Scientist: The target is a putative HNHc nuclease from Enterococcus: RFIDPRRFTVQQRNFIYALIGDIFIDTGMPTDFWKEFFYFRFEGVTGRKISLKDESSTTVSDANILANIILDFIFEHDIPFKNGYEILPQNEQYFFYKCLTNRVCCSCGKKNADIHHVDSVGMGNNRKKINNSGRRFMALCRECHTKIHVEGFTTFTTKRKLTAVVLKDSDLKRLGLNIIE

The starting minibinder is: SVKEKMYEFGQEMVDELRERATSPRQRERVERLERALEAFRDSDDDEEDAEYGVRFEKFLRRAMRVQRQR

Co-folded model of the target and the binder:
């Protein structure tokens, strides 16, 4: 069977450790405790061994699964993001999706964030490229929404390493977003 | 005490994982988890730990709310 030939990256390892660190900061429970807990969960879900040591054979895909398990815990238990924002991997999608589905500001972690259609924030004249099923969204609190309007989408998101997520129609409906034809 | 509540929460997690362990490696991870929890319980408790106590109480209230919804 061919799965993923790519070995996990230093960026993925740093992100995972930053997430575990954020759980430690919020709970006071030791990082070694959380590491063993999440590795156990990974093994239960996948049936595979996982290690983030330099010599391990852990793949990009398996490191993503582990990160998503930890992110699910973070959102389920309302753990504040602190170090995780500083080490977001390139092309991270799951964190931003969880922000949308939980209405958590992806920039600062405030609750009850609004869901913003990207084209409503100074992106210039790209509106004609939008189709009704390919729209991109971000969860932003009122303060961060003001900042993105002042700074512009590209400046705001590049400076903070944020991305917008394409949502499926089912997700738009569940989130109560109005799709106007 | 807050530390006792933290230990009780951790022990519930250990018990859940012990129930689900299916291999010698997973059982070893449960034992490591329990030892880490016991070391935490037995550590000296001072004013520096009070800040974590406040944070953990907030976390525990959130965790109990999640359990009720399930």
């Amino acid at each position: 069977r061919f799965i993923d030939p790519r070995r996990f990256t230093v960026q993925q390892r740093n992100f995972i450790y930053a997430l575990i660190g954020d759980i430690f900061i919020d709970t006071g429970m030791p990082t070694d405790f959380w590491k063993e807990f999440f590795y156990f969960r990974f093994e239960g879900v996948t049936g595979r061994k996982i290690s983030l040591k330099d010599e391990s054979s852990t793949t990009v895909s398996d490191a993503n699964i582990l990160a998503n398990i930890i992110l699910d815990f973070i959102f389920e238990h309302d753990i504040p993001f602190k170090n995780g924002y500083e080490i977001l991997p390139q092309n991270e999608q799951y964190f931003f999706y969880k922000c949308l589905t939980n209405r958590v500001c992806c920039s600062c972690g405030k609750k009850n964030a609004d869901i913003h259609h990207v084209d409503s924030v100074g992106m210039g004249n790209n509106r004609k490229k939008i189709n009704n099923s390919g729209r991109r969204f971000m969860a932003l609190c009122r303060e961060c929404h003001t900042k993105i309007h002042v700074e512009g989408f590209t400046t705001f998101t590049t400076k903070r390493k944020l991305t917008a997520v394409v949502l499926k129609d089912s997700d738009l409906k569940r989130l109560g977003l109005n799709i106007i034809e | 005490s807050v530390k006792e509540k933290m230990y009780e929460f951790g022990q519930e997690m250990v018990d859940e994982l012990r129930e689900r362990a299916t291999s010698p490696r997973q059982r070893e991870r449960v034992e490591r988890l329990e030892r880490a929890l016991e070391a935490f319980r037995d550590s000296d408790d001072d004013e520096e730990d009070a800040e974590y106590g406040v944070r953990f109480e907030k976390f525990l209230r959130r965790a109990m709310r999640v359990q009720r919804q399930r």

All structures and binding outcomes here are computed predictions rather than measurements.

The first mutant combines Leu37→Phe, Arg55→Glu, Phe56→Met and Ala63→Arg. On the target, the old residues respectively touch Phe33, Ile25 and Asp26, Thr27, and marginally His77. Would this make the binder better?

Colleague: Probably not; it looks far worse, with no reliable placement on the target. Glu55 may repel target Asp26, but the four effects can't be separated.

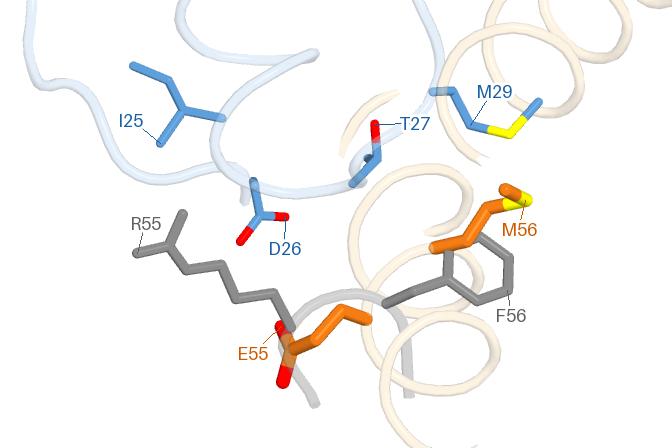
Phe56→Met and Arg55→Glu are overlaid on the parent's pose near target Asp26 and Thr27, with old side chains gray, new ones orange and target residues blue. Throughout, dashed lines are the polar contacts of just the one model drawn; the discussion ignores those that don't recur across predictions.

Scientist: Binder Arg25 touches target Glu43 and Lys49, Arg32 pairs with target Glu36, Phe40 meets target Pro30, and Arg55 hydrogen-bonds to target Ile25's backbone. Are Arg25→Lys, Arg32→Lys, Phe40→Met and Arg55→Lys together beneficial, detrimental or neutral?

Colleague: Strongly detrimental, as predicted. No convincing complex forms although every charge is preserved, suggesting that shape or hydrogen bonding matters somewhere in this set.

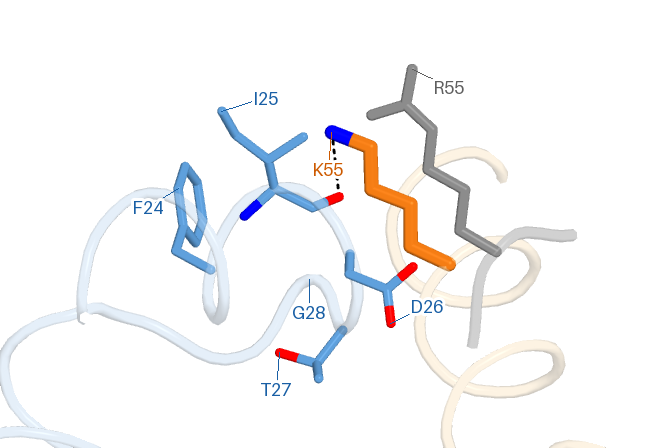
Arg55→Lys is shown near target Ile25 and Asp26.

Scientist: Does Arg25→Gly alone, removing the side chain against target Glu43 and Lys49, raise predicted binding?

Colleague: It does, greatly, and this becomes the parent. Gly25 hardly contacts either residue. Binder Ser23 gains a hydrogen bond to target Glu43, and Gln26 one to target Phe40's backbone, though Arg29 loses its salt bridge to that glutamate. Removing bulk and positive charge beside target Lys49 probably lets the neighbors settle in.

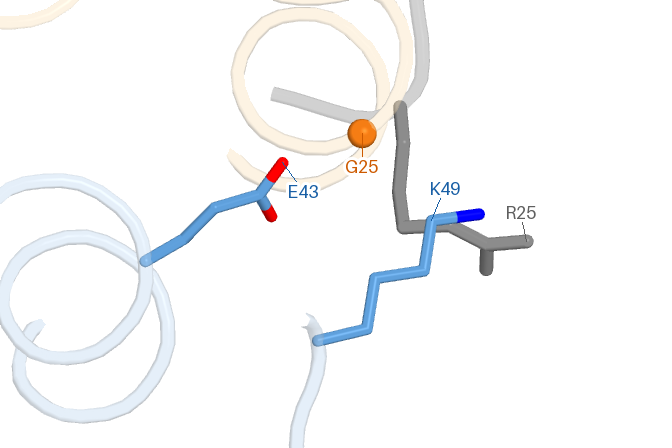
Arg25→Gly is shown with target Glu43 and Lys49.

Scientist: Ala21, in a binder loop, rests on target Phe40. How would Ala21→Tyr change the interaction?

Colleague: It is predicted to weaken it severely, leaving no dependable pose. There may be no room for a large ring.

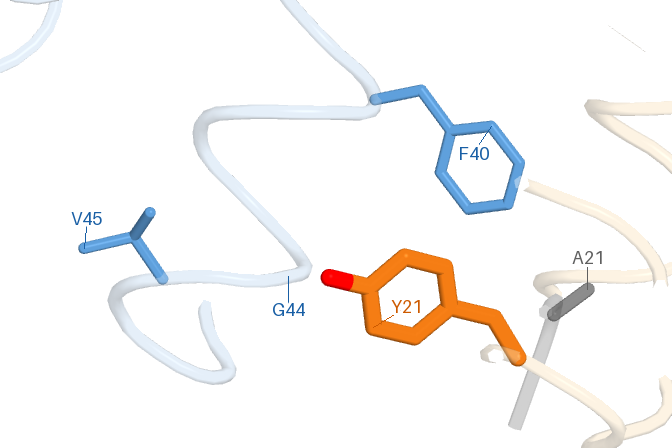
Ala21→Tyr is shown near target Phe40, Gly44 and Val45.

Scientist: Would Ala21→Gly, at that same contact, improve the binder?

Colleague: Probably not; it looks worse. Glycine only grazes target Phe40. Alanine's methyl seems to supply useful packing without crowding.

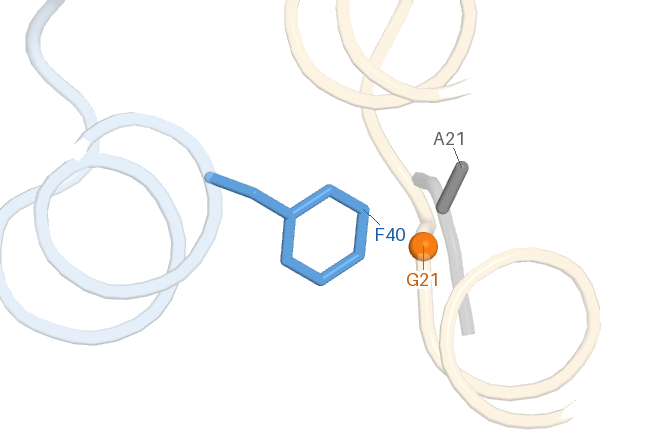
Ala21→Gly is shown beside target Phe40.

Scientist: Gln26, in binder helix 2, touches target Phe40 and Glu43 and makes that backbone hydrogen bond. How would you label Gln26→Ile?

Colleague: Highly detrimental in the prediction, with the binder's position uncertain. Isoleucine cannot make the bond, but its branching close to the backbone may also fit badly here.

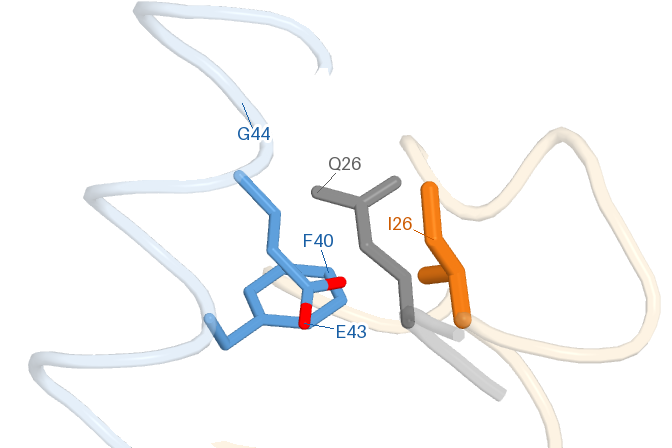
Gln26→Ile is shown with target Phe40 and Glu43.

Scientist: Binder Gly10 brushes target Phe33, and Leu33 lies against target Phe33, Glu36 and Phe37. Binder Phe40 and Arg55 meet target Pro30 and Asp26, respectively. Say whether Gly10→Asp, Leu33→Tyr, Phe40→Met and Arg55→Glu raise binding.

Colleague: They don't; predicted binding falls sharply, and no clear pose emerges. Charge and polar bulk beside the target's aromatic rings could be responsible, though no mutation is isolated.

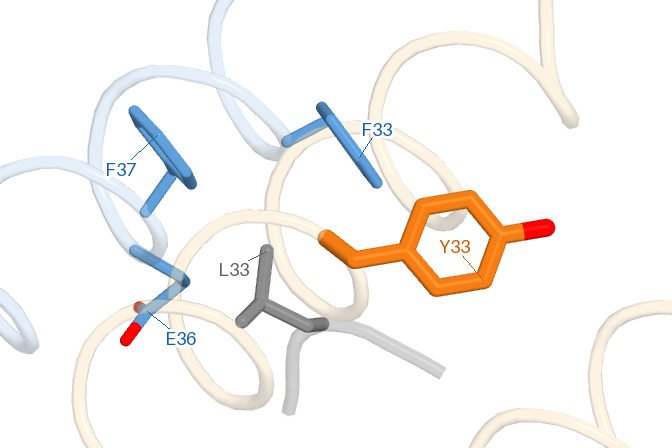
Leu33→Tyr is overlaid on the parent's pose near target Phe33, Glu36 and Phe37.

Scientist: Arg62, in binder helix 3, forms a salt bridge with target Asp26, hydrogen-bonds to His77's backbone and touches Asp78. What would Arg62→Glu do?

Colleague: It would greatly weaken the modelled interaction. Glu62 scarcely reaches target His77, and although binder Arg55 now pairs with target Asp26, that doesn't compensate. This acidic patch probably favors a positive partner.

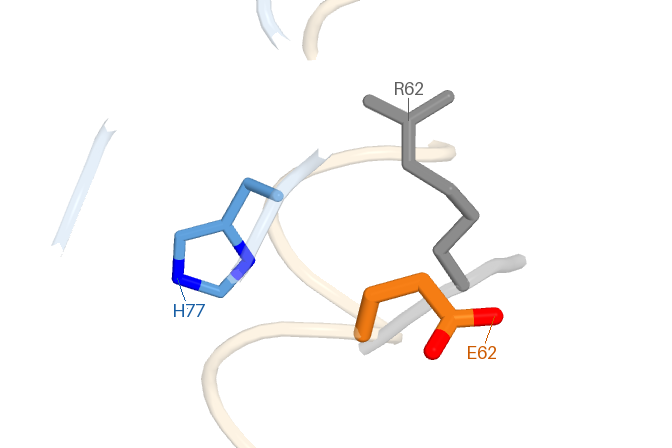
Arg62→Glu is shown near target His77, with the parent overlaid on the mutant's pose.

Scientist: Binder Arg20 skims target Phe40, Gly25 skims target Glu43 and Lys49, Gln26 contacts target Phe40 and Glu43, and Lys58 has no lasting contact. Would Arg20→Met, Gly25→Glu, Gln26→Leu and Lys58→Pro help?

Colleague: Probably not; the mutant looks far worse and has no trustworthy pose. Proline may disrupt helix 3, and Glu25 may repel target Glu43, but neither can be singled out.

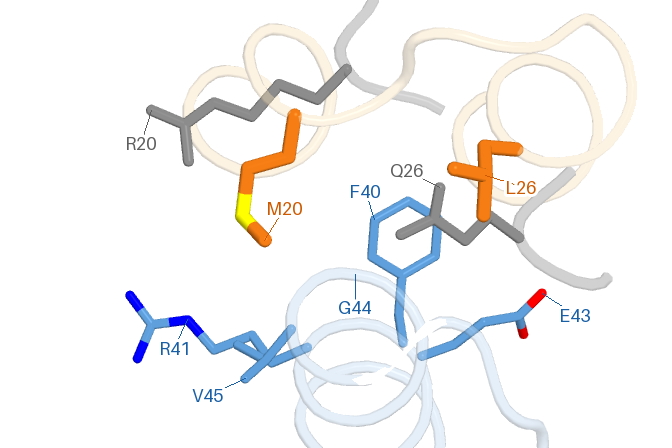
Gln26→Leu and Arg20→Met are shown near target Phe40 and Glu43.

Scientist: Binder Ser23 and Gln26 hydrogen-bond to target Glu43 and Phe40, while binder Glu31 and Glu57 make no consistent contact. Which label fits Ser23→Asn, Gln26→Leu, Glu31→Ala and Glu57→Arg?

Colleague: Detrimental, by prediction. Leu26 keeps the packing and binder Arg29 regains its bridge to target Glu43, but both hydrogen bonds disappear, perhaps without enough in return.

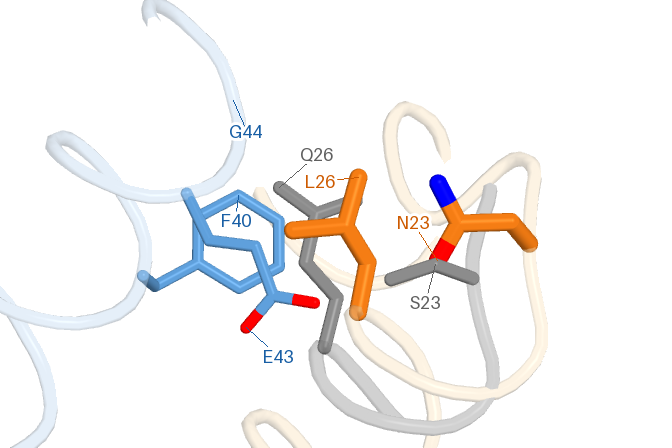
Gln26→Leu and Ser23→Asn are shown with target Phe40 and Glu43.

Scientist: Take Met6→Ile, Val14→Ile, Gln26→Leu and Ala36→Ile. On the target, the methionine touches Gly28 and Met29, the valine grazes Phe33, the glutamine meets Phe40 and Glu43, and the alanine touches Asp32 and Phe33. Does binding rise?

Colleague: It does in the prediction, making this the new parent. Ile14 now sits against target Phe33, Ile36 extends to target Glu36, and Ile6 retains target Met29. Leu26 keeps its packing, Arg20 settles onto target Phe40, and Arg29 bridges to target Glu43. The hydrogen bonds from positions 23 and 26 are lost again, so added hydrophobic contact plausibly outweighs them, though the credit belongs to the set.

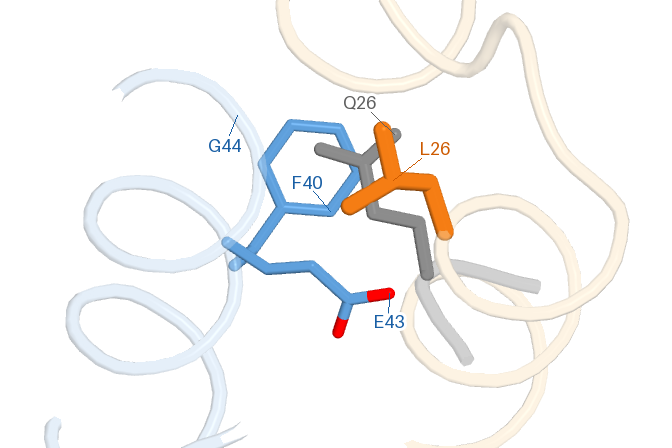
Gln26→Leu is shown beside target Phe40, Glu43 and Gly44.

Scientist: Binder Leu17 touches target Phe37 and Phe40, Arg29 bridges target Glu36 and Glu43, Arg55 bonds to target Ile25, and Phe56 meets target Thr27. How would Leu17→Val, Arg29→Glu, Arg55→Ile and Phe56→Glu change the interaction?

Colleague: They would weaken it greatly, as modelled, and shift the pose. Val17 keeps its partners, but Glu29 faces negative target Glu36, Ile55 moves to target Thr31, and Glu56 loses steady contact. Repulsion and lost packing probably both contribute.

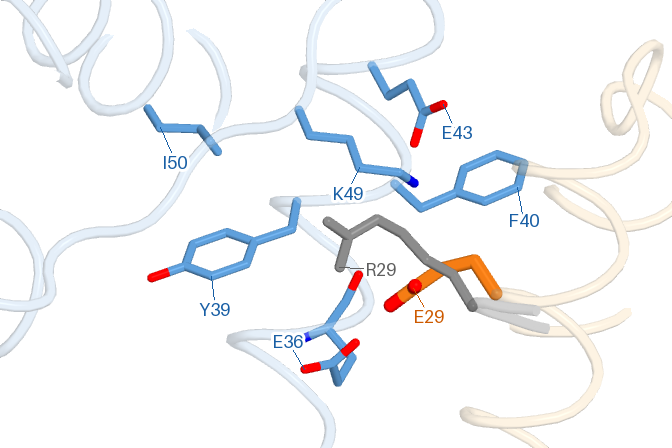
Arg29→Glu is shown with target Glu36, Phe40 and Glu43.

Scientist: Tyr52, in binder helix 3, lies against target Gly28. Would Tyr52→Leu make the binder better?

Colleague: Probably, yes, and it becomes the parent. Leu52 still touches Gly28, while binder Arg62 gains packing against target His77 and Arg55 loses some against target Ile25. Leucine may fit more comfortably, but the contacts don't clearly explain the gain.

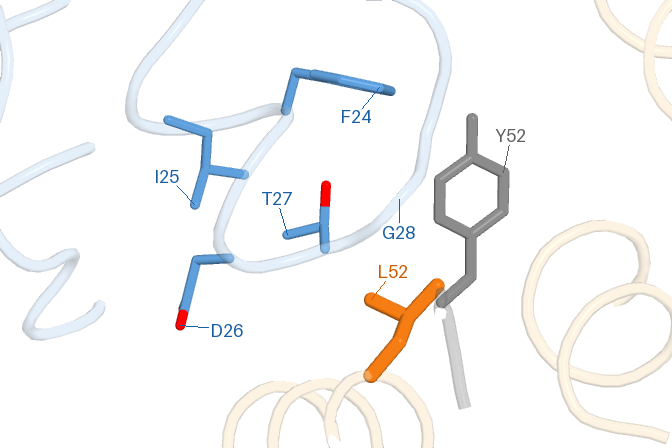
Tyr52→Leu is shown along target Phe24 through Gly28.

Scientist: Binder Arg29 pairs with target Glu36 and Glu43, Val30 touches target Phe40, Ile36 meets target Asp32 and Phe33, and Leu52 covers target Gly28. Are Arg29→Lys, Val30→Leu, Ile36→Ala and Leu52→Val beneficial, detrimental or neutral?

Colleague: Detrimental, the prediction says. Lys29 keeps only the Glu43 bridge, and Val52 hardly reaches Gly28, while Leu30 and Ala36 retain their partners. Shorter reach at positions 29 and 52 may be the cost.

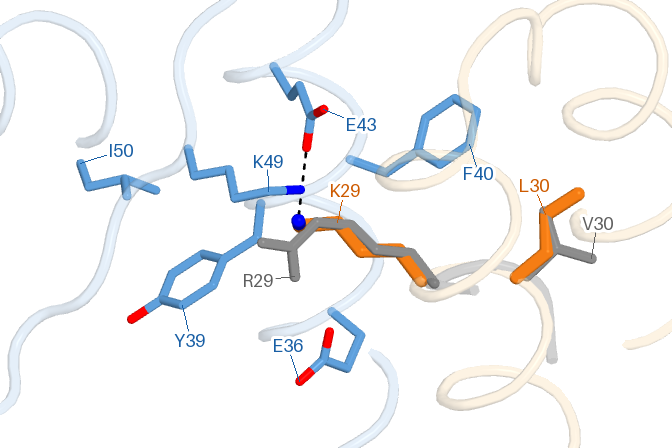
Arg29→Lys and Val30→Leu are shown near target Glu36, Phe40 and Glu43.

Scientist: Arg32, in binder helix 2, forms a salt bridge with target Glu36. Say whether Arg32→Lys raises binding.

Colleague: It doesn't; predicted binding is about flat, so the parent stays. Lysine keeps the bridge, suggesting that either positive residue serves. Binder Arg62's packing against target His77 disappears without evident cost.

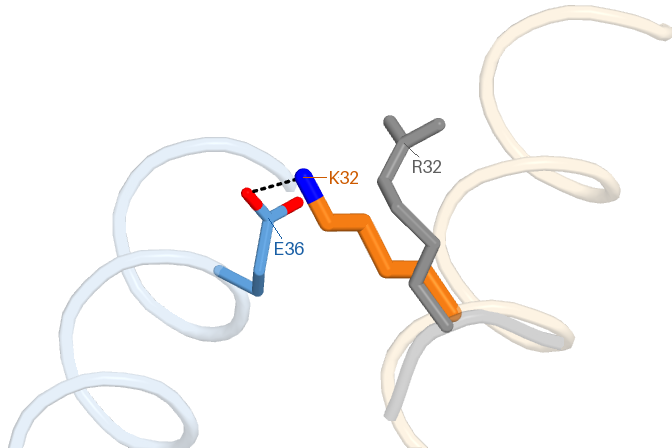
Arg32→Lys is shown beside target Glu36.

Scientist: Besides bridging its two glutamates, binder Arg29 lies against target Tyr39 and Phe40. How would Arg29→Ile change the interaction?

Colleague: It is expected to weaken it drastically, and no credible pose remains. Isoleucine is short and uncharged, so losing both salt bridges is a likely cause.

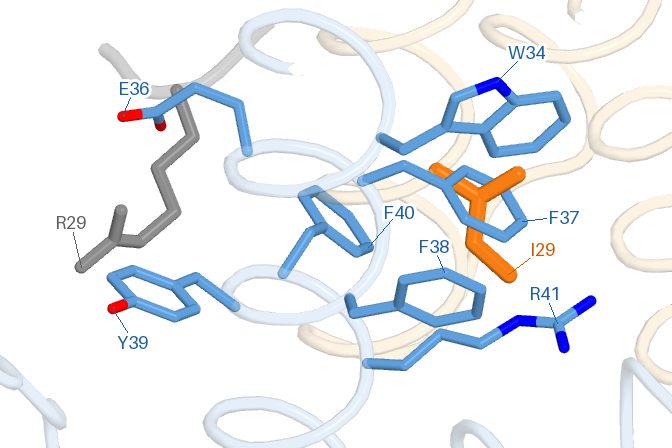
Arg29→Ile is overlaid on the parent's pose near target Glu36, Tyr39 and Phe40.

Scientist: Which design is best overall?

Colleague: The one carrying Met6→Ile, Val14→Ile, Arg25→Gly, Gln26→Leu, Ala36→Ile and Tyr52→Leu. It has a confidently modelled interface and is predicted to be far better than the start: SVKEKIYEFGQEMIDELRERATSPGLRERVERLERILEAFRDSDDDEEDAELGVRFEKFLRRAMRVQRQR

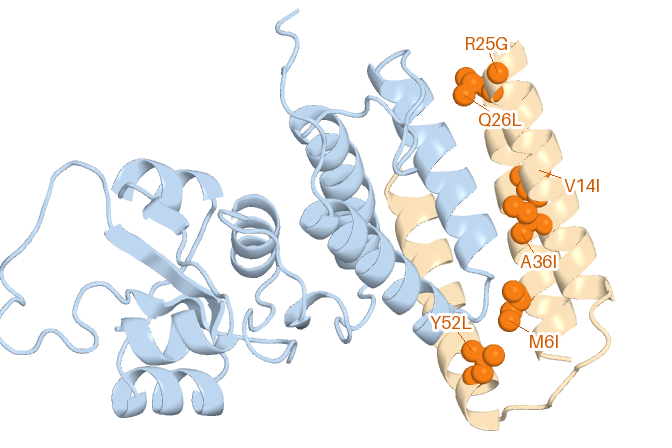
The final complex shows the target in pale blue and the binder in pale orange, with side chains that differ from the start as orange spheres.

Scientist: What does this target want from a binder?

Colleague: The predictions favor hydrophobic side chains over target Phe33, Phe37 and Phe40, supplied by binder Met13, Ile14, Leu17, Leu26, Val30, Leu33, Ile36 and Leu37. Binder Phe56 and Phe59 cover target Thr27, though most of these contacts aren't tested individually. Around that core, the predictions favor arginine at binder position 29 for target Glu36 and Glu43, arginine at 62 for target Asp26, and arginine or lysine at 32.

They also prefer alanine at 21, glycine over arginine at 25, and leucine over tyrosine at 52. They disfavor acidic residues facing the target's acidic patches, isoleucine at 26 or 29, and either a large ring or no side chain at 21.